Variants of a minibinder against ribosomal protein mL43

The target was large ribosomal subunit protein mL43 from leotiomyceta.

Target sequence: MPLEALRSVARAQNGVGAFILQCKRLDFHYCDWAGSSKGMNTFLTSTLPAFARKNPGIEISVSPRPGRHPIIRGSYINGKQRAICVRNMQPSEILEKTELLKGASV

Starting binder sequence: PDENMSAEQLFEIGKQVKRMAMKIGPKWVDKMDGHMDMIRDILWMQEDMEENGDDSKAKKRMIRMRTRMTLRKIMKVKAKMEFLQ

All structures and changes in binding were predicted by a computational model, not measured.

The first mutant combined p.Arg40Pro and p.Asp41Leu in the binder's second helix, and it ranked far lower than the start. Arg40 had lain along target residues Gly67 to His69, hydrogen bonding to the Gly67 backbone, while Asp41 had bonded to target His69 and Arg87. Proline could have distorted the helix, and leucine could not replace those polar bonds.

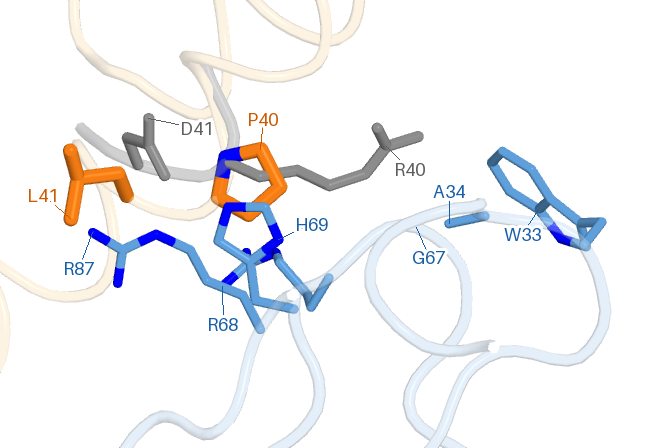
Mutations p.Arg40Pro and p.Asp41Leu overlaid on the starting pose near target Gly67, His69 and Arg87, with old side chains gray, new ones orange and target residues blue. Only one of the repeated predictions is pictured each time, with dashes for its possible hydrogen bonds; some don't hold up in repeat predictions, and the text doesn't count them.

With p.Trp44Glu, predicted affinity decreased sharply. Trp44, also in the second helix, had covered target Ile71, Ala83, Ile84 and Cys85. The mutant could not be placed reliably, suggesting that the starting design depended on this nonpolar contact.

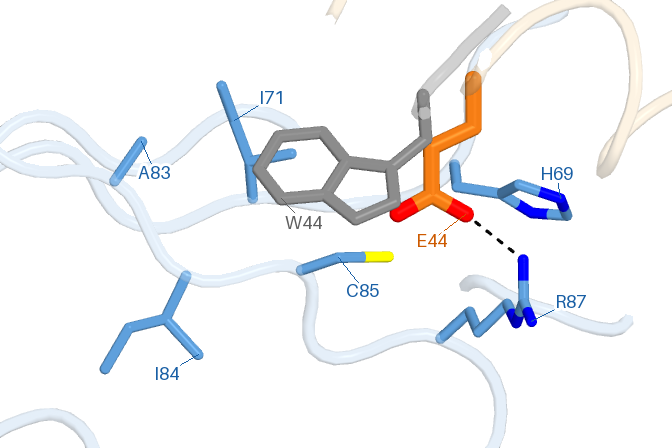
Mutation p.Trp44Glu beside target Ile71, Ala83, Ile84 and Cys85.

The mutation p.Arg40Ala was computed to be highly favorable, and this mutant became the current lead. Alanine gave up the hydrogen bond to target Gly67 but still touched Arg68 and His69. The binder shifted, bringing its first-helix residues Phe11 and Lys15 onto target Trp33, and Phe11 onto Pro66 as well. Meanwhile, binder Trp44 left target Ala83 and Ile84, and binder Glu47 lost its salt bridge to Arg73. Removing a long, positive side chain beside target Arg68 may have relieved crowding or repulsion.

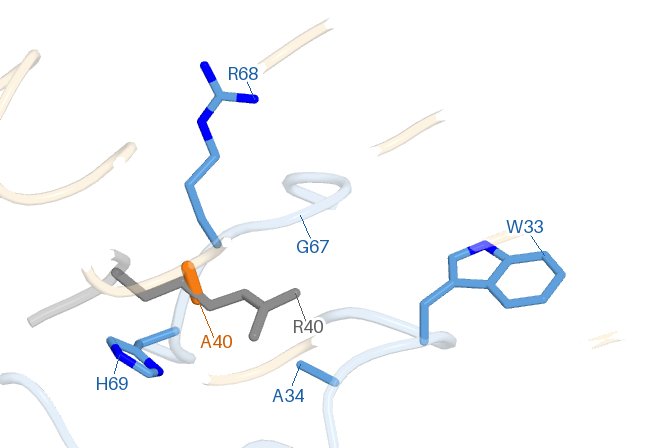
Mutation p.Arg40Ala facing target Gly67, Arg68 and His69.

Adding p.Glu8His and p.Lys15Gln to the current lead greatly decreased predicted affinity. In the first helix, Glu8 had only grazed target Arg68, whereas Lys15 had rested on target Trp33. Losing the lysine seemed the likelier cause, although the effects were not separated.

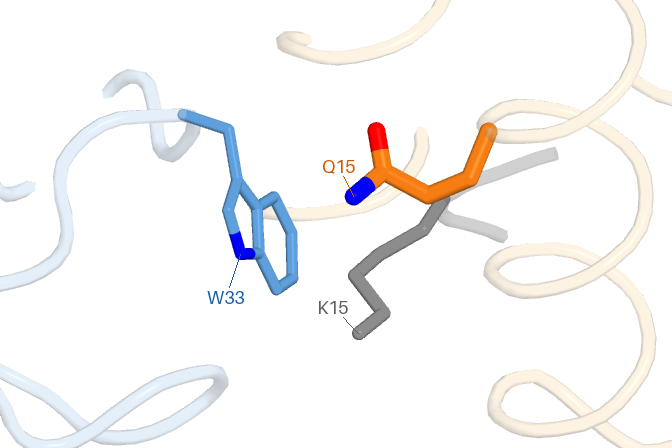
Mutation p.Lys15Gln next to target Trp33.

On its own, p.Lys15Trp ranked far lower. Lysine can lay a flexible chain and a positive charge against an aromatic ring such as that of target Trp33, and a rigid, bulky indole probably could not fit the same space.

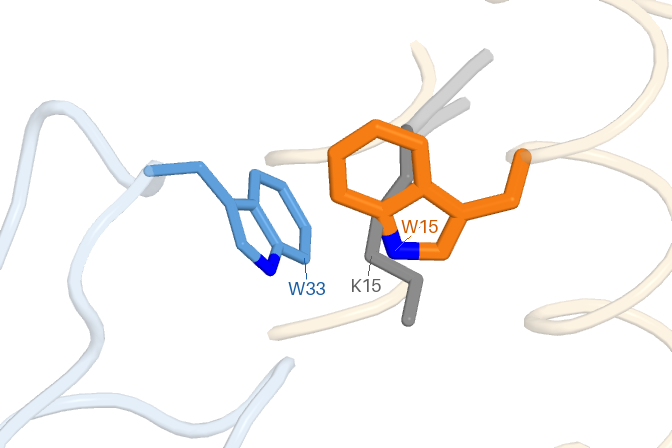
Mutation p.Lys15Trp with target Trp33.

The pair p.Lys15Ile and p.Asp41Thr was computed to be strongly unfavorable. It removed both the lysine on target Trp33 and the carboxylate that hydrogen bonded to target His69 and paired with Arg87. Both replacements were uncharged and beta-branched, which may have compromised the helices as well as the contacts.

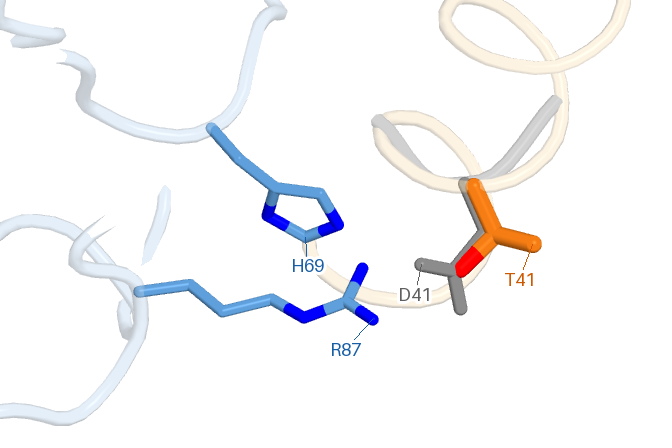
Mutation p.Asp41Thr overlaid on the current lead's pose near target His69 and Arg87.

Together, p.Phe11His and p.Ala40Met left predicted affinity about unchanged, and neither was kept. His11 touched only target Gly67, while Met40 reached Gly67, Arg68 and His69. The pose shifted, drawing binder Lys15 and Lys18 off target Trp33 but restoring the starting contacts with target Ala83, Ile84 and Arg73. The gains and losses apparently balanced.

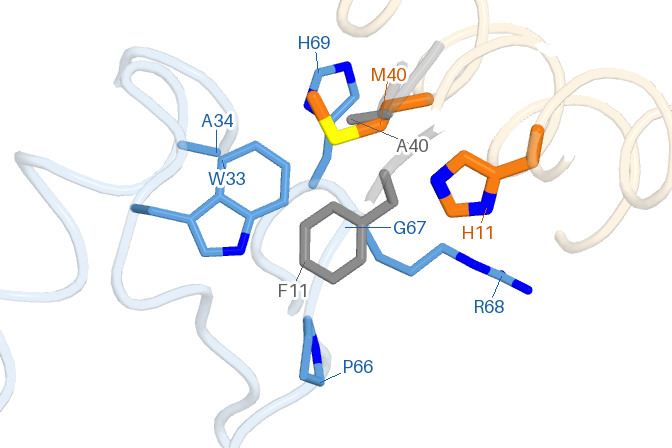
Mutations p.Phe11His and p.Ala40Met among target Trp33, Gly67, Arg68 and His69.

Predicted affinity decreased with p.Asp33Gln. In the second helix, Asp33 had sat against target Gly35 and formed a salt bridge with Lys38. Glutamine made only a hydrogen bond to that lysine, suggesting that a neutral partner was a poor substitute for a negative charge.

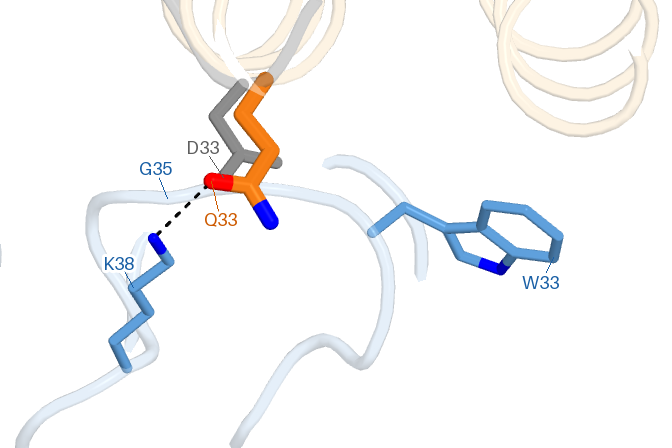
Mutation p.Asp33Gln near target Gly35 and Lys38.

A mutant carrying p.Leu43Phe and p.Glu47Met ranked far below the current lead. Farther along the second helix, Leu43 had nestled against target Gly67 and Arg68, and Glu47 had formed salt bridges with Arg65 and Arg68. The added bulk, the lost charge or both could have been responsible.

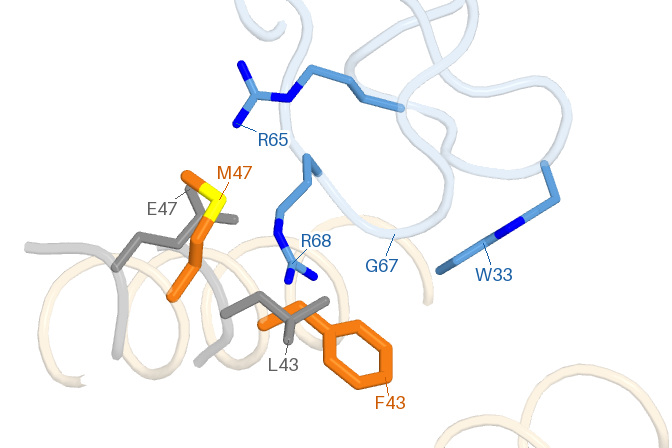
Mutations p.Leu43Phe and p.Glu47Met beside target Arg65, Gly67 and Arg68.

The single mutation p.Asp41Tyr caused a large decrease in predicted affinity. The short, negative aspartate had engaged target His69 and Arg87 at once, an arrangement that a large neutral ring presumably could not reproduce.

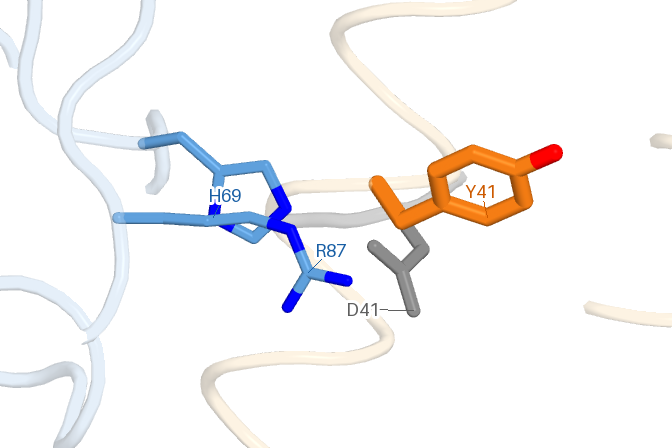
Mutation p.Asp41Tyr facing target His69 and Arg87.

Combining p.Met36Lys with p.Glu47Asp was computed to be very unfavorable. Met36 had given target Trp33 a nonpolar neighbor on the second helix, and lysine may have been costly to bury there. Aspartate preserved the charge of Glu47 but may have fallen short of target Arg65 and Arg68.

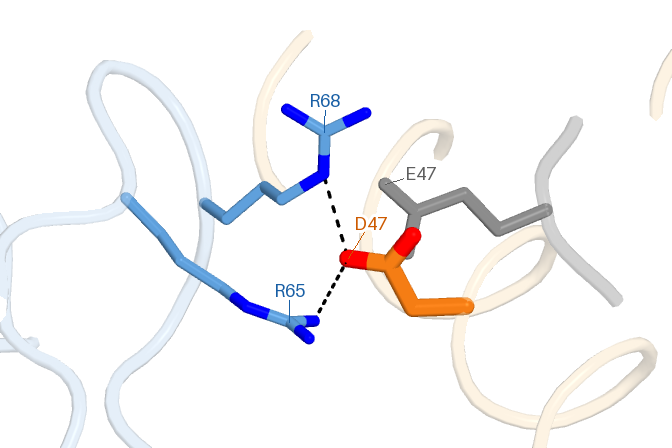
Mutation p.Glu47Asp with target Arg65 and Arg68.

The first-helix mutant with p.Gln9Glu and p.Phe11Tyr ranked lower. Position 9 had no lasting contact with the target before or after. Tyr11 retained the phenylalanine's contacts with target Trp33, Pro66 and Gly67 and added Cys31, so the contacts did not explain the decline.

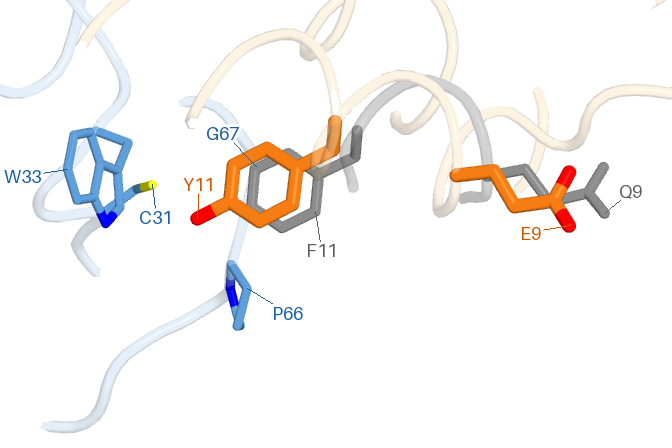
Mutations p.Gln9Glu and p.Phe11Tyr, shown with target Cys31, Trp33, Pro66 and Gly67.

For p.Asp37Phe, predicted affinity decreased steeply. Asp37 had reached from the second helix to hydrogen bond with the backbone of target Gly35 and Ser36. Phenylalanine could not make those bonds and was probably too large for so close an approach.

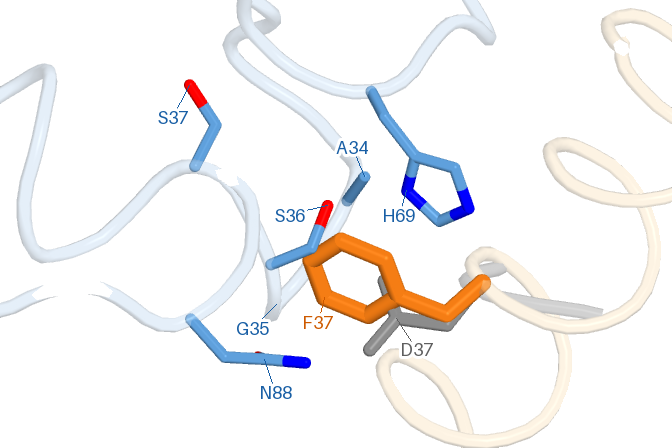
Mutation p.Asp37Phe overlaid on the current lead's pose near target Gly35 and Ser36.

Pairing p.Lys15Trp with p.Asp30Tyr gave a mutant that ranked much lower. The tryptophan, beside target Trp33, had already been very unfavorable alone. Tyrosine also removed the salt bridge between binder Asp30 and target Lys38, but the cost of that loss could not be distinguished.

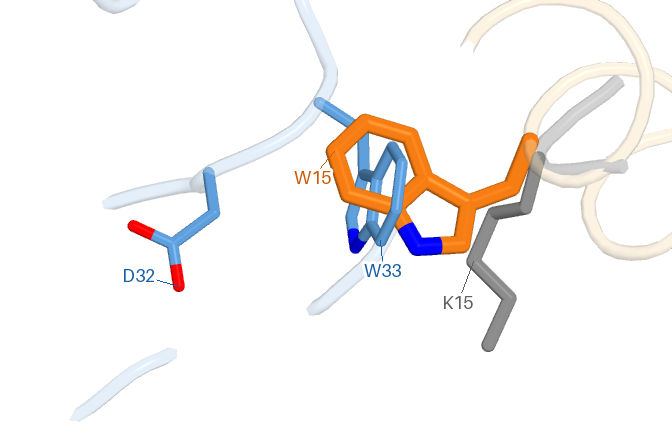
Mutation p.Lys15Trp overlaid on the current lead's pose beside target Asp32 and Trp33.

The mutations p.Phe11Trp and p.Lys15Arg were together computed to be highly unfavorable. Each preserved the chemical class of a side chain touching target Trp33 while enlarging it, which suggested that space around this ring was limited.

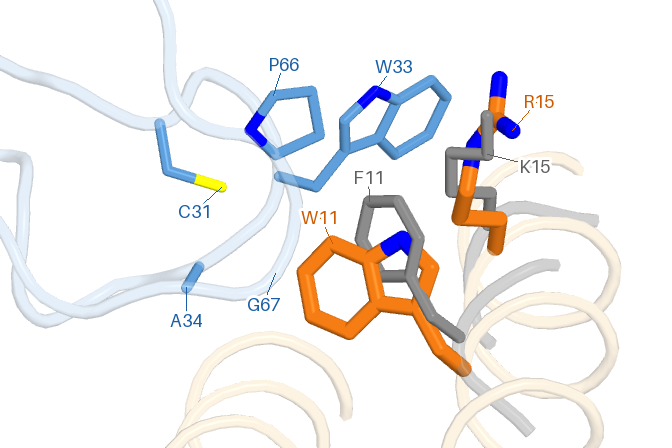
Mutations p.Phe11Trp and p.Lys15Arg around target Trp33, Pro66 and Gly67.

A large decrease in predicted affinity followed p.Lys15Tyr with p.Asp41Gln. The lysine against target Trp33 gave way to a ring, and glutamine, although able to hydrogen bond, could not form a salt bridge with target Arg87. Either change might have sufficed.

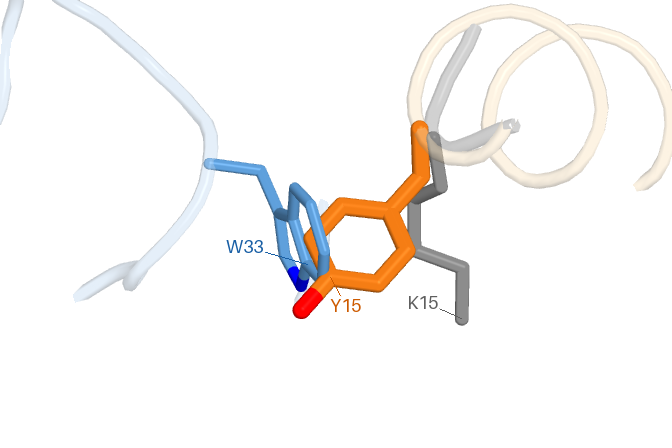
Mutation p.Lys15Tyr overlaid on the current lead's pose next to target Trp33.

The mutant with p.Asp37Asn and p.Ala40Ile ranked far lower. Neutral asparagine may have been a weaker partner for the backbone of target Gly35 and Ser36. Branched isoleucine may have crowded target Arg68 and His69, where flexible methionine had been accommodated in a shifted pose.

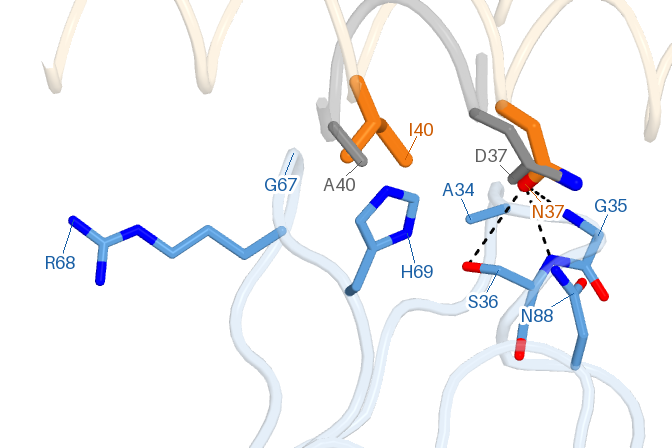
Mutations p.Asp37Asn and p.Ala40Ile near target Gly35, Ser36, Arg68 and His69.

Introducing p.Phe11Val and p.Met36Tyr was computed to be strongly unfavorable. Both original residues had touched target Trp33. Valine may have left a gap and tyrosine may have caused crowding, but the mutant gave no dependable structure in which to check either idea.

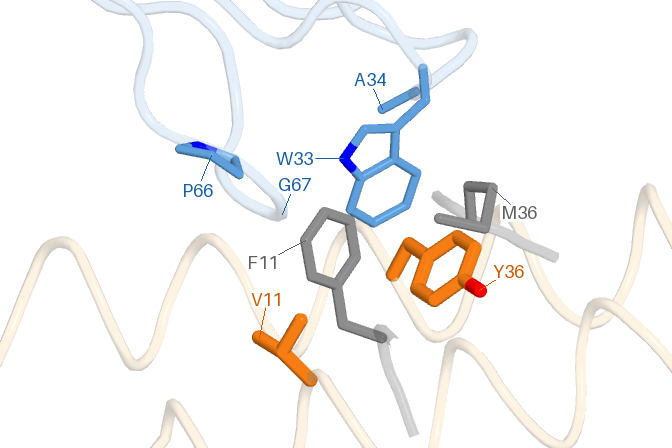
Mutations p.Phe11Val and p.Met36Tyr beside target Trp33, Pro66 and Gly67.

With p.Trp44Glu and p.Phe83Ala, predicted affinity increased, and this mutant became the current lead. Position 44 exchanged its contacts with target Ile71 and Cys85 for contact with His69, including a backbone hydrogen bond. Binder Asp37 also gained contact with target His69 and a further hydrogen bond to Ser36. Position 83, in the third helix, made no persistent target contact as either residue.

The same p.Trp44Glu mutation had been very unfavorable in the starting design. The shift that accompanied p.Arg40Ala may have made the tryptophan dispensable, although a contribution from p.Phe83Ala could not be excluded.

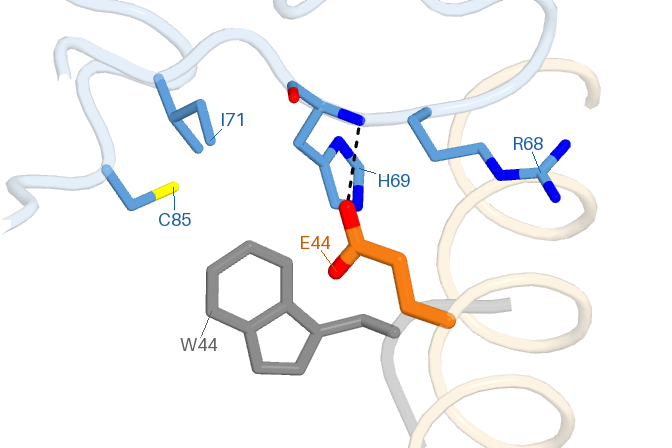
Mutation p.Trp44Glu among target Arg68, His69, Ile71 and Cys85.

The best design overall carried p.Arg40Ala, p.Trp44Glu and p.Phe83Ala. It ranked far higher than the start, and its interface was predicted with confidence.

Final binder sequence: PDENMSAEQLFEIGKQVKRMAMKIGPKWVDKMDGHMDMIADILEMQEDMEENGDDSKAKKRMIRMRTRMTLRKIMKVKAKMEALQ

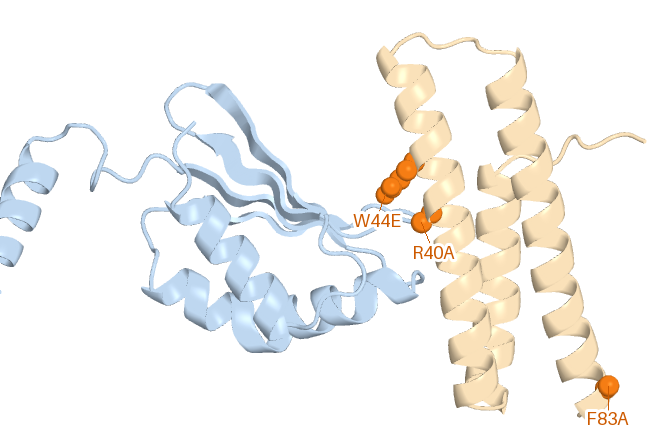
The whole final complex, with the target pale blue, the binder pale orange and side chains that differ from the start as orange spheres.

The predictions favored a binder that met this target's basic residues and exposed backbone with an acidic second helix. Binder Asp33 paired with target Lys38, Asp37 with Gly35 and Ser36, Asp41 with His69 and Arg87, and Glu47 with Arg65 and Arg68. Single mutations supported each of these aspartates, whereas Glu47 was changed only in pairs. Against the target loop from Gly67 to His69, the preferred design placed a small alanine at position 40, leucine at 43 and glutamate at 44, the last favored only alongside Ala40 and Ala83.

Around target Trp33, the predictions favored the binder's nonpolar Phe11 and Met36 and flexible Lys15, with Lys18 and Arg19 also in contact. They argued against arginine at position 40, against replacing the interface aspartates with neutral or bulky residues, and against larger side chains around the target's tryptophan.